Researcher: The target is a helix-hairpin-helix DNA-binding motif class 1 domain-containing protein from unclassified Acidobacteriota, possibly just one domain of it. The binder is an antibody Fv.

Target: MVNINSASVAELDALPGIGAKTAALIVEYRQKNGPFKKVEELMNVRGIGEKNFLKLKPQLSIGAAKADQAQQPQR

Starting Fv: VH: EVQLVESGGGLVQPGRSLRLSCAASGFTLSEYTMHWARQVPGKGLEWVSGITGLVGDIEYADSVKGRFAMSRDNAKNSLYLEMNSLRTEDTALYYCAKNIYDDDDVNDRYMDVWGQGTTVTVSS VL: DIQMTQSPSSLSASVGDRVTITCRASQSIYDQLSWYQQKPGKAPKLLINSADTLQSGVPPWFSGSGSGTDFTLTISSLQPEDFATYYCQQNNIFSYTFGQGTKVEIK

Predicted structure:
């Protein structure tokens, strides 16, 4: 499970269909808008469409609702 | 021919509710992100809410969150906006709009087809 | 929310003039900006998406440019049918904020 509220750019980049640019946009989104409140909010990030999201969804979690914190990475 | 037709606007008192409808034709509504937007007299355009086509995930502008509820009926190819606890600042011409892309790997948010709008006036 | 500031609020120009309208975002929106035209009594019409991509059927004297925070709509030779109000919209993040509009009047 990858926690999208704490995962690093590198951990996000490792997800299927997520490149480095999109991973950086995920981190930028949660920094600007606060923690994701549900995994579906990931579809507000440019480059993550509904079909890609459905493939990713089983691997995602929101865990603690905190913004990007380097000491809490997800693998 | 892609077409959107809004209805259900009217004059209501503050604190009351109103339900808007948007009938879509010429495309399958559930294949696209759909939006509500409004045009406030003297203030221009404001995005209100959107629903993604496949997943059906809904987002709201902060100004309406908790008061408005967006929904759709795929069998009727129709979109709805339930507006509760209406305020005078909700007075506007309300549009529904189709997003430029269908429900695939692209999540761009550009509103390419708009309806004619339906007027909501909230006045005591 | 990302604030979108259009400039000018209104302008007057003659047929054939080059008109520029600017839109500034309060933070980077990359190329995620659209331009709309709205004539009195009509719904907005999407002219340009992704800062510079003209929609089908839009006259070739319209163009868009910019990235990051500063964007421009250019009407290279204003026609009588181009008087309208023009809006920018940031499309990077909800709530997908619009600029306040620029009214273009024919002198």

Where is the site?

Modeller: It spans helical residues such as Y29, M43, N44 and E50, and the loop from V45 to G49. Target residues have no prefix; H: and L: mark the antibody's heavy and light chains, each numbered sequentially. All structures and outcomes here are model predictions, so experiments could disagree. Each round modifies the parent, the best design so far.

Researcher: What does H:T52N/L:F94I do?

Modeller: Computed binding goes down. In the parent, H:T52 in CDR-H2 hydrogen-bonds to E50, and L:F94 in CDR-L3 rests against N44. The variant has no reliable pose, so its contacts are unknown.

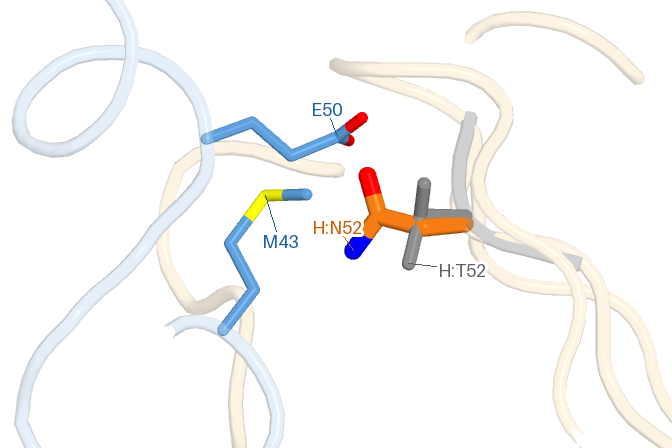
H:T52N overlaid on the parent's pose near M43 and E50, with the old side chain gray, the new orange and target residues blue. The close-ups each come from a single predicted structure, whose polar contacts are dashed; the text goes by what most predictions agree on, which may be fewer bonds.

Researcher: And H:T52K/H:D57K?

Modeller: Computed binding goes down sharply, again without a trustworthy pose. Lysines replace both the threonine bonded to E50 and the CDR-H2 aspartate salt-bridged to K38. Crowding or repulsion from K38 could be responsible.

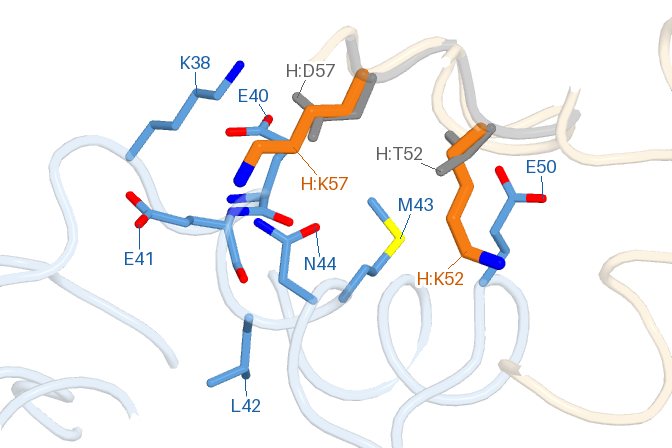
H:T52K/H:D57K overlaid on the parent's pose near K38, E40 and E50.

Researcher: What about H:D57F/H:V106D?

Modeller: Computed binding goes up, making this the parent. H:F57 trades the K38 salt bridge for a broad contact with E40, E41, M43 and N44. In CDR-H3, a valine that grazed G49 becomes an aspartate paired with R46. Either gain could matter.

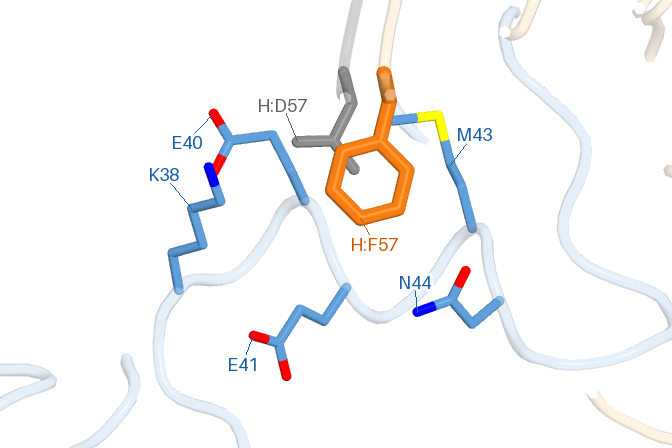
H:D57F beside K38, E40, E41, M43 and N44.

Researcher: How does H:L54N/H:D104S/H:D105Y fare?

Modeller: Down goes computed binding. H:N54 lacks the leucine's contact with target L54 and its backbone bond to E50. In CDR-H3, H:S104 shifts a backbone bond from E50 to K51, and H:Y105 loses N52. H:G53 also releases E50, suggesting a loosened hold on that glutamate.

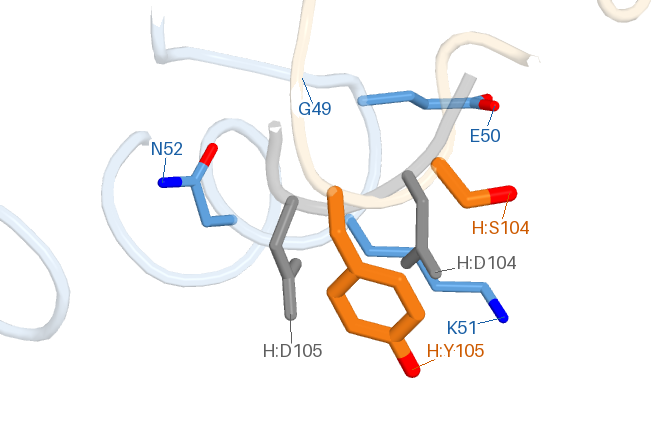
H:D104S/H:D105Y beside G49, E50, K51 and N52.

Researcher: And H:D105Q/H:D108G, in CDR-H3?

Modeller: Computed binding holds about level, and the parent stays. Position H:105 gives up bonds to G49 and N52, and H:108 its R46 salt bridge. H:L54 gains contact with K51, but the contacts don't really explain this tolerance.

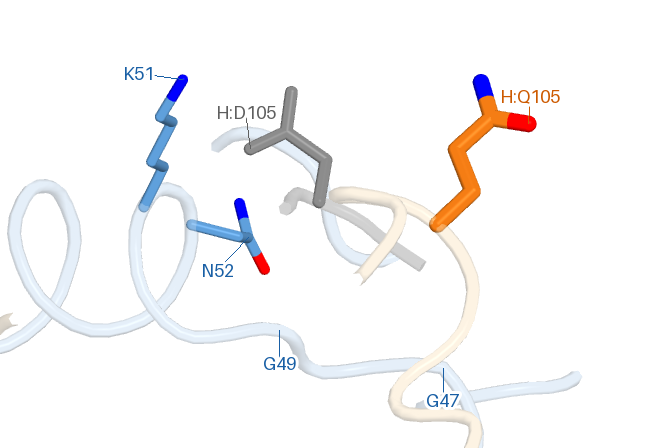
H:D105Q beside G47, G49, K51 and N52.

Researcher: What happens with H:E59T/L:F94S?

Modeller: Computed binding goes down. Threonine keeps the glutamate's hydrogen bond from CDR-H2 to N44, but little serine loses the ring's contacts with Y29 and N44, plausibly the costlier change.

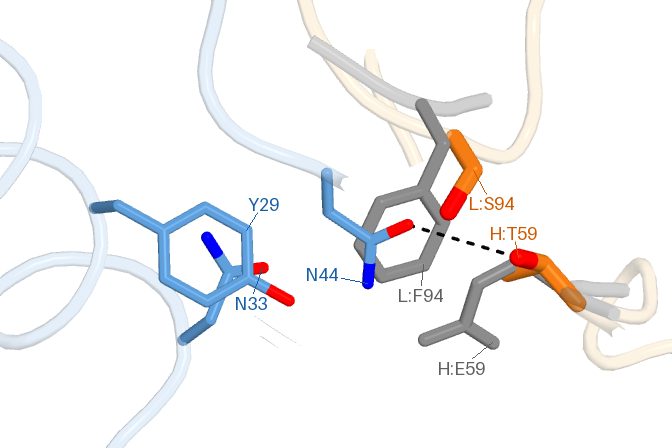
H:E59T/L:F94S beside Y29, N33 and N44.

Researcher: What of H:G56T/L:D31F?

Modeller: It takes computed binding down. Where glycine only brushed E50, H:T56 bonds to it and meets M43 and F53. However, neighbouring H:V55 loses M43 and its E50 bond, so threonine may merely displace it. L:31, in CDR-L1, makes no lasting contact either way.

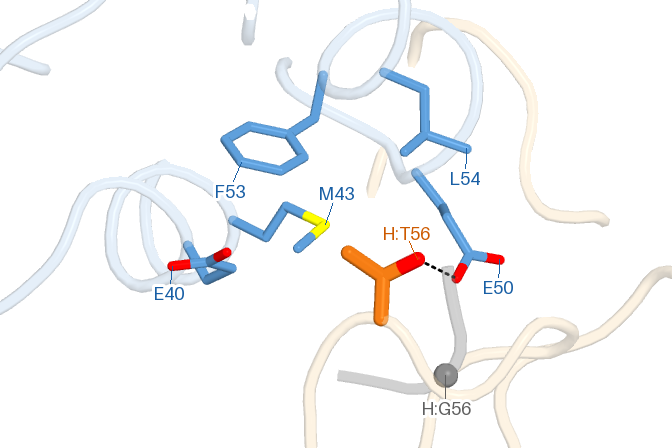
H:G56T near M43, E50 and F53, with the parent overlaid on the new pose.

Researcher: And H:D106T/H:N107G?

Modeller: Computed binding goes up, and both carry forward. H:T106 exchanges the R46 salt bridge for a backbone-to-backbone bond with G47. H:G107 sheds asparagine's bonds to M43 and I48. Glycine's flexibility may let CDR-H3 fit the target loop better.

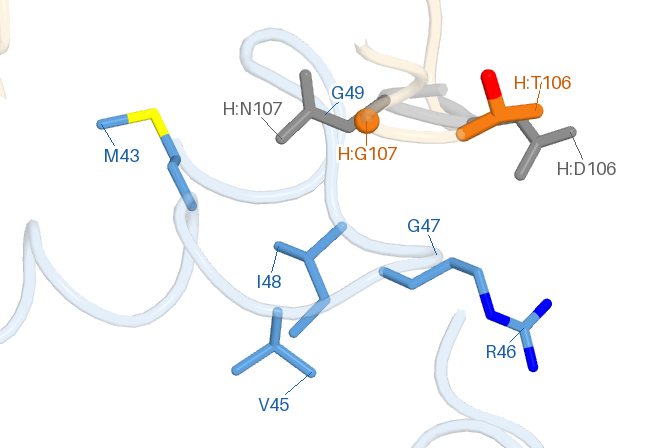
H:D106T/H:N107G beside M43 and the V45 to G49 loop.

Researcher: How about H:L54I/H:F57Y?

Modeller: With that pair, computed binding goes down. Isoleucine keeps the E50 backbone bond but loses K51, while tyrosine keeps the ring's contacts except N44. These small losses don't single out either mutation.

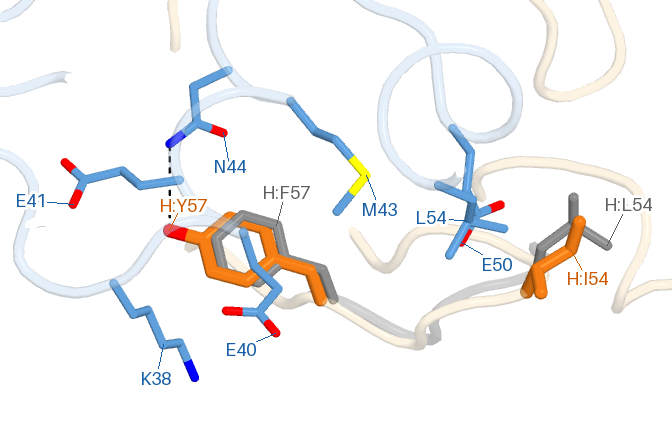
H:L54I/H:F57Y near E40, M43, N44, E50 and L54.

Researcher: And H:L54I/L:Q32E/L:N92L?

Modeller: Computed binding goes up, giving a new parent. L:E32 in CDR-L1 adds a salt bridge to R46, which glutamine only lay against. H:I54 loses K51 and L54, and L:92 in CDR-L3 still just skims N44 and R46. The added charge pair is the likeliest explanation, though it isn't isolated.

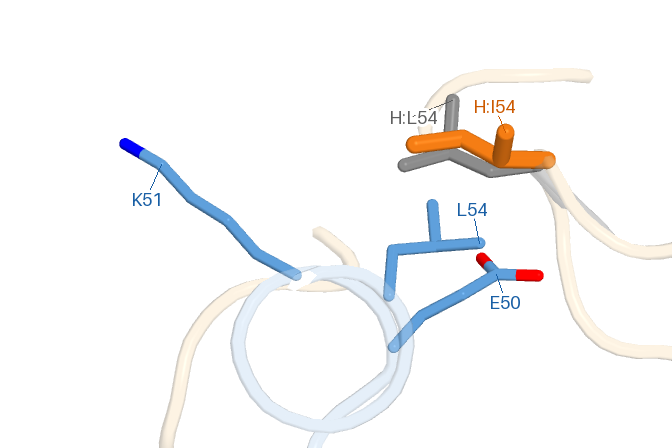
H:L54I beside E50, K51 and L54.

Researcher: What does H:F57L/H:T106S/L:F94L give?

Modeller: Computed binding goes down. Serine preserves threonine's backbone bonds, but H:L57 loses K38, E41 and N44, and L:L94 loses Y29. The leucines seem to cover less surface than the rings.

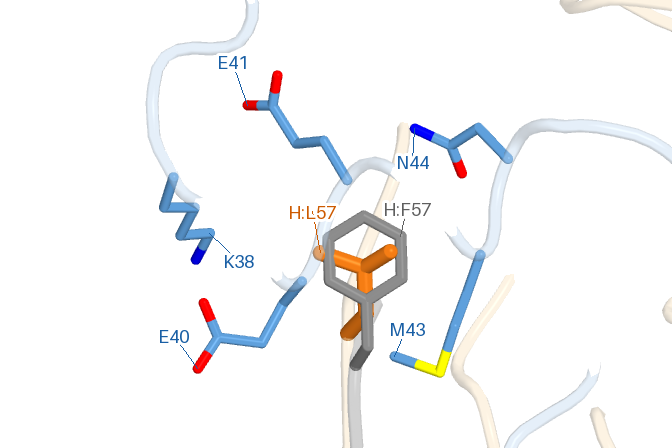
H:F57L beside K38, E40, E41, M43 and N44.

Researcher: And H:I58M/H:R109Y/L:L92E?

Modeller: Computed binding goes down a long way. H:58 in CDR-H2 stays off the target, H:Y109 in CDR-H3 retains arginine's bond to the M43 backbone, and L:E92 even gains an R46 salt bridge. L:F94 loses Y29 and H:D103 loses E50, but that hardly explains so large a drop.

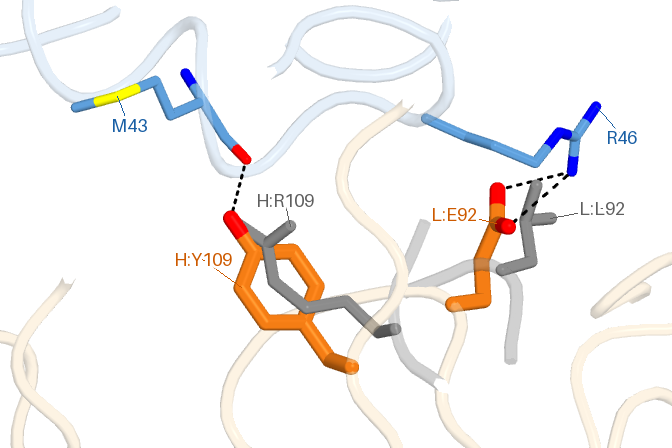
H:R109Y/L:L92E beside M43 and R46.

Researcher: What about H:D103S/L:F94M?

Modeller: Computed binding goes down. In CDR-H3, serine replaces a like-charge encounter with E50 by a hydrogen bond, which looks favorable. But L:M94 leaves Y29 and N44, and H:E59 and L:I93 lose their holds on N44 and Y29 respectively, perhaps outweighing it.

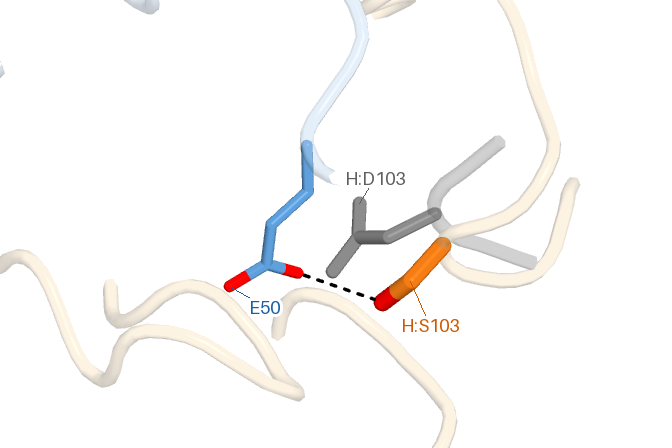
H:D103S beside E50.

Researcher: And H:D105Y/L:F94Y?

Modeller: Computed binding is essentially unchanged, so the parent remains. H:Y105 keeps the G49 backbone bond and adds K51, N52 and K55, while L:Y94 matches phenylalanine's contacts. The extra surface brings no evident benefit.

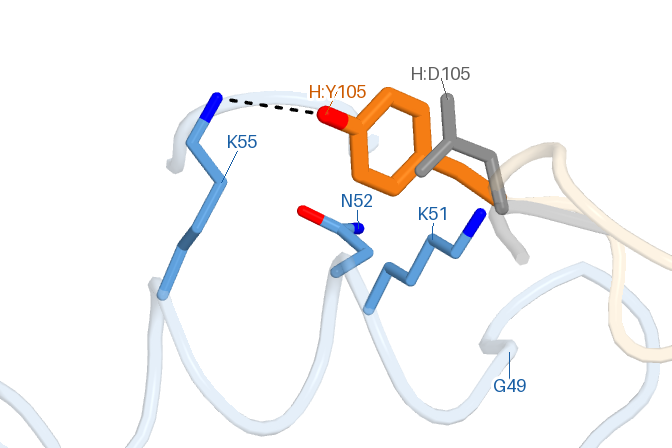
H:D105Y beside G49, K51, N52 and K55.

Researcher: How does H:E59V/L:L92T do?

Modeller: Computed binding goes down steeply. Valine touches N44 but cannot make glutamate's hydrogen bond, and H:F57 loses N44 too. L:T92 gains L25 and a backbone bond to R46. Placing a nonpolar group against N44's amide may be costly, although other light-chain bonds to N44 appear.

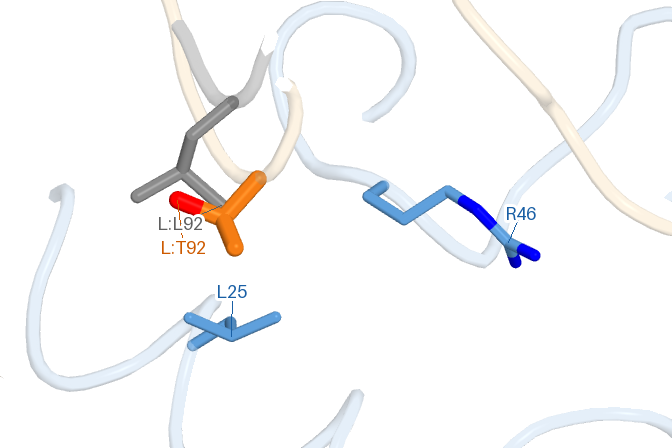
L:L92T beside L25 and R46.

Researcher: And L:N91D/L:F94M, in CDR-L3?

Modeller: Here computed binding goes up, and this becomes the parent. L:91, previously without a stable contact, salt-bridges R46. L:M94 gives up Y29 but bonds to N44, backbone to backbone. Since that methionine also appeared in a losing pair, the aspartate is the likelier contributor.

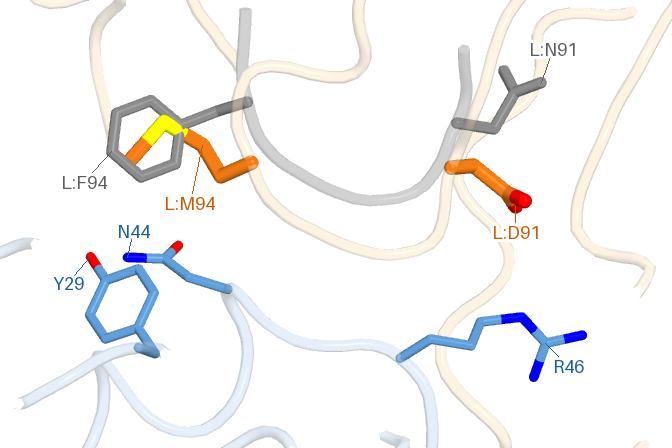
L:N91D/L:F94M beside Y29, N44 and R46.

Researcher: What follows from H:F57V/H:D102N?

Modeller: Computed binding goes far down. Short valine keeps E40 and M43 but loses K38 and E41, echoing leucine there. H:102 in CDR-H3 loses its faint touch on G49, and nearby H:D105 slips too, so both mutations may contribute.

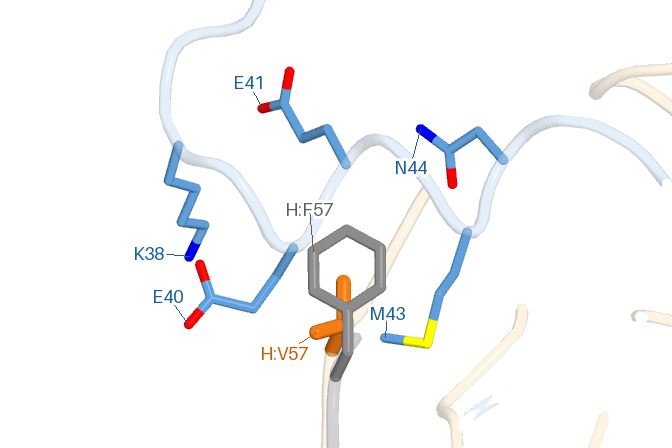
H:F57V beside K38, E40, E41, M43 and N44.

Researcher: And H:R109Y/L:L92M/L:I93Y?

Modeller: Computed binding goes down heavily. H:Y109 loses the M43 bond, L:M92 loses a backbone bond to R46, and L:Y93 moves from Y29 to E28. H:T106 also releases R46. Weaker anchoring of that arginine may be responsible, and H:R109Y is common to two large drops.

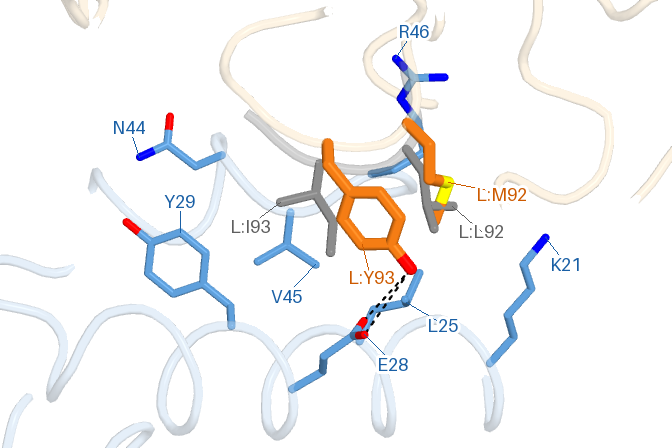
L:L92M/L:I93Y near L25, E28, Y29 and R46.

Researcher: Which design is best overall?

Modeller: The parent carrying H:L54I/H:D57F/H:V106T/H:N107G and L:Q32E/L:N91D/L:N92L/L:F94M. Its computed binding is far above the start's, with a confidently modelled interface.

Final Fv: VH: EVQLVESGGGLVQPGRSLRLSCAASGFTLSEYTMHWARQVPGKGLEWVSGITGIVGFIEYADSVKGRFAMSRDNAKNSLYLEMNSLRTEDTALYYCAKNIYDDDDTGDRYMDVWGQGTTVTVSS VL: DIQMTQSPSSLSASVGDRVTITCRASQSIYDELSWYQQKPGKAPKLLINSADTLQSGVPPWFSGSGSGTDFTLTISSLQPEDFATYYCQQDLIMSYTFGQGTKVEIK

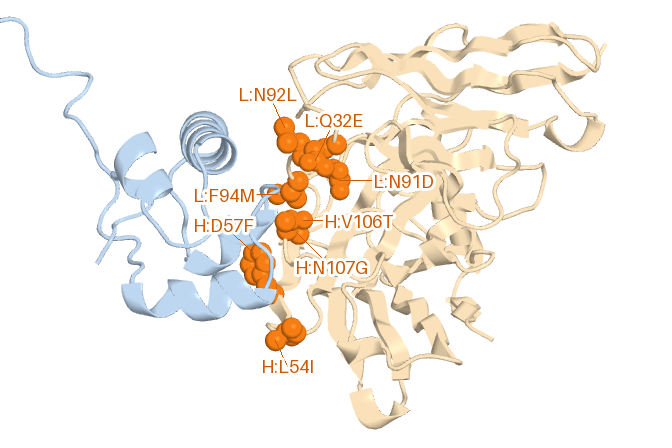
The final complex, target pale blue and binder pale orange, with side chains that differ from the start as orange spheres.

Researcher: So what does this target want?

Modeller: The predictions favor acidic side chains around R46, at L:32 and L:91, alongside the apparently more dispensable H:D108. Placement matters, since salt bridges from H:106 and L:92 were absent from the best design. E50 is held by H:T52 and the backbone of H:53 to H:55, with H:V55 against M43, F53 and L54.

They also favor phenylalanine at H:57 across K38 to M43, a hydrogen-bonding side chain at H:59 for N44, and threonine then glycine at H:106 and H:107 along the target loop. L:L92 and L:I93 supply nonpolar contact with L25 and Y29, while H:105 tolerates variety.

Because mutations came in groups, the cautions are inferences: avoid replacing H:T52, H:G56 or H:R109, shrinking H:F57 to an aliphatic side chain, or putting valine at H:59 or serine at L:94.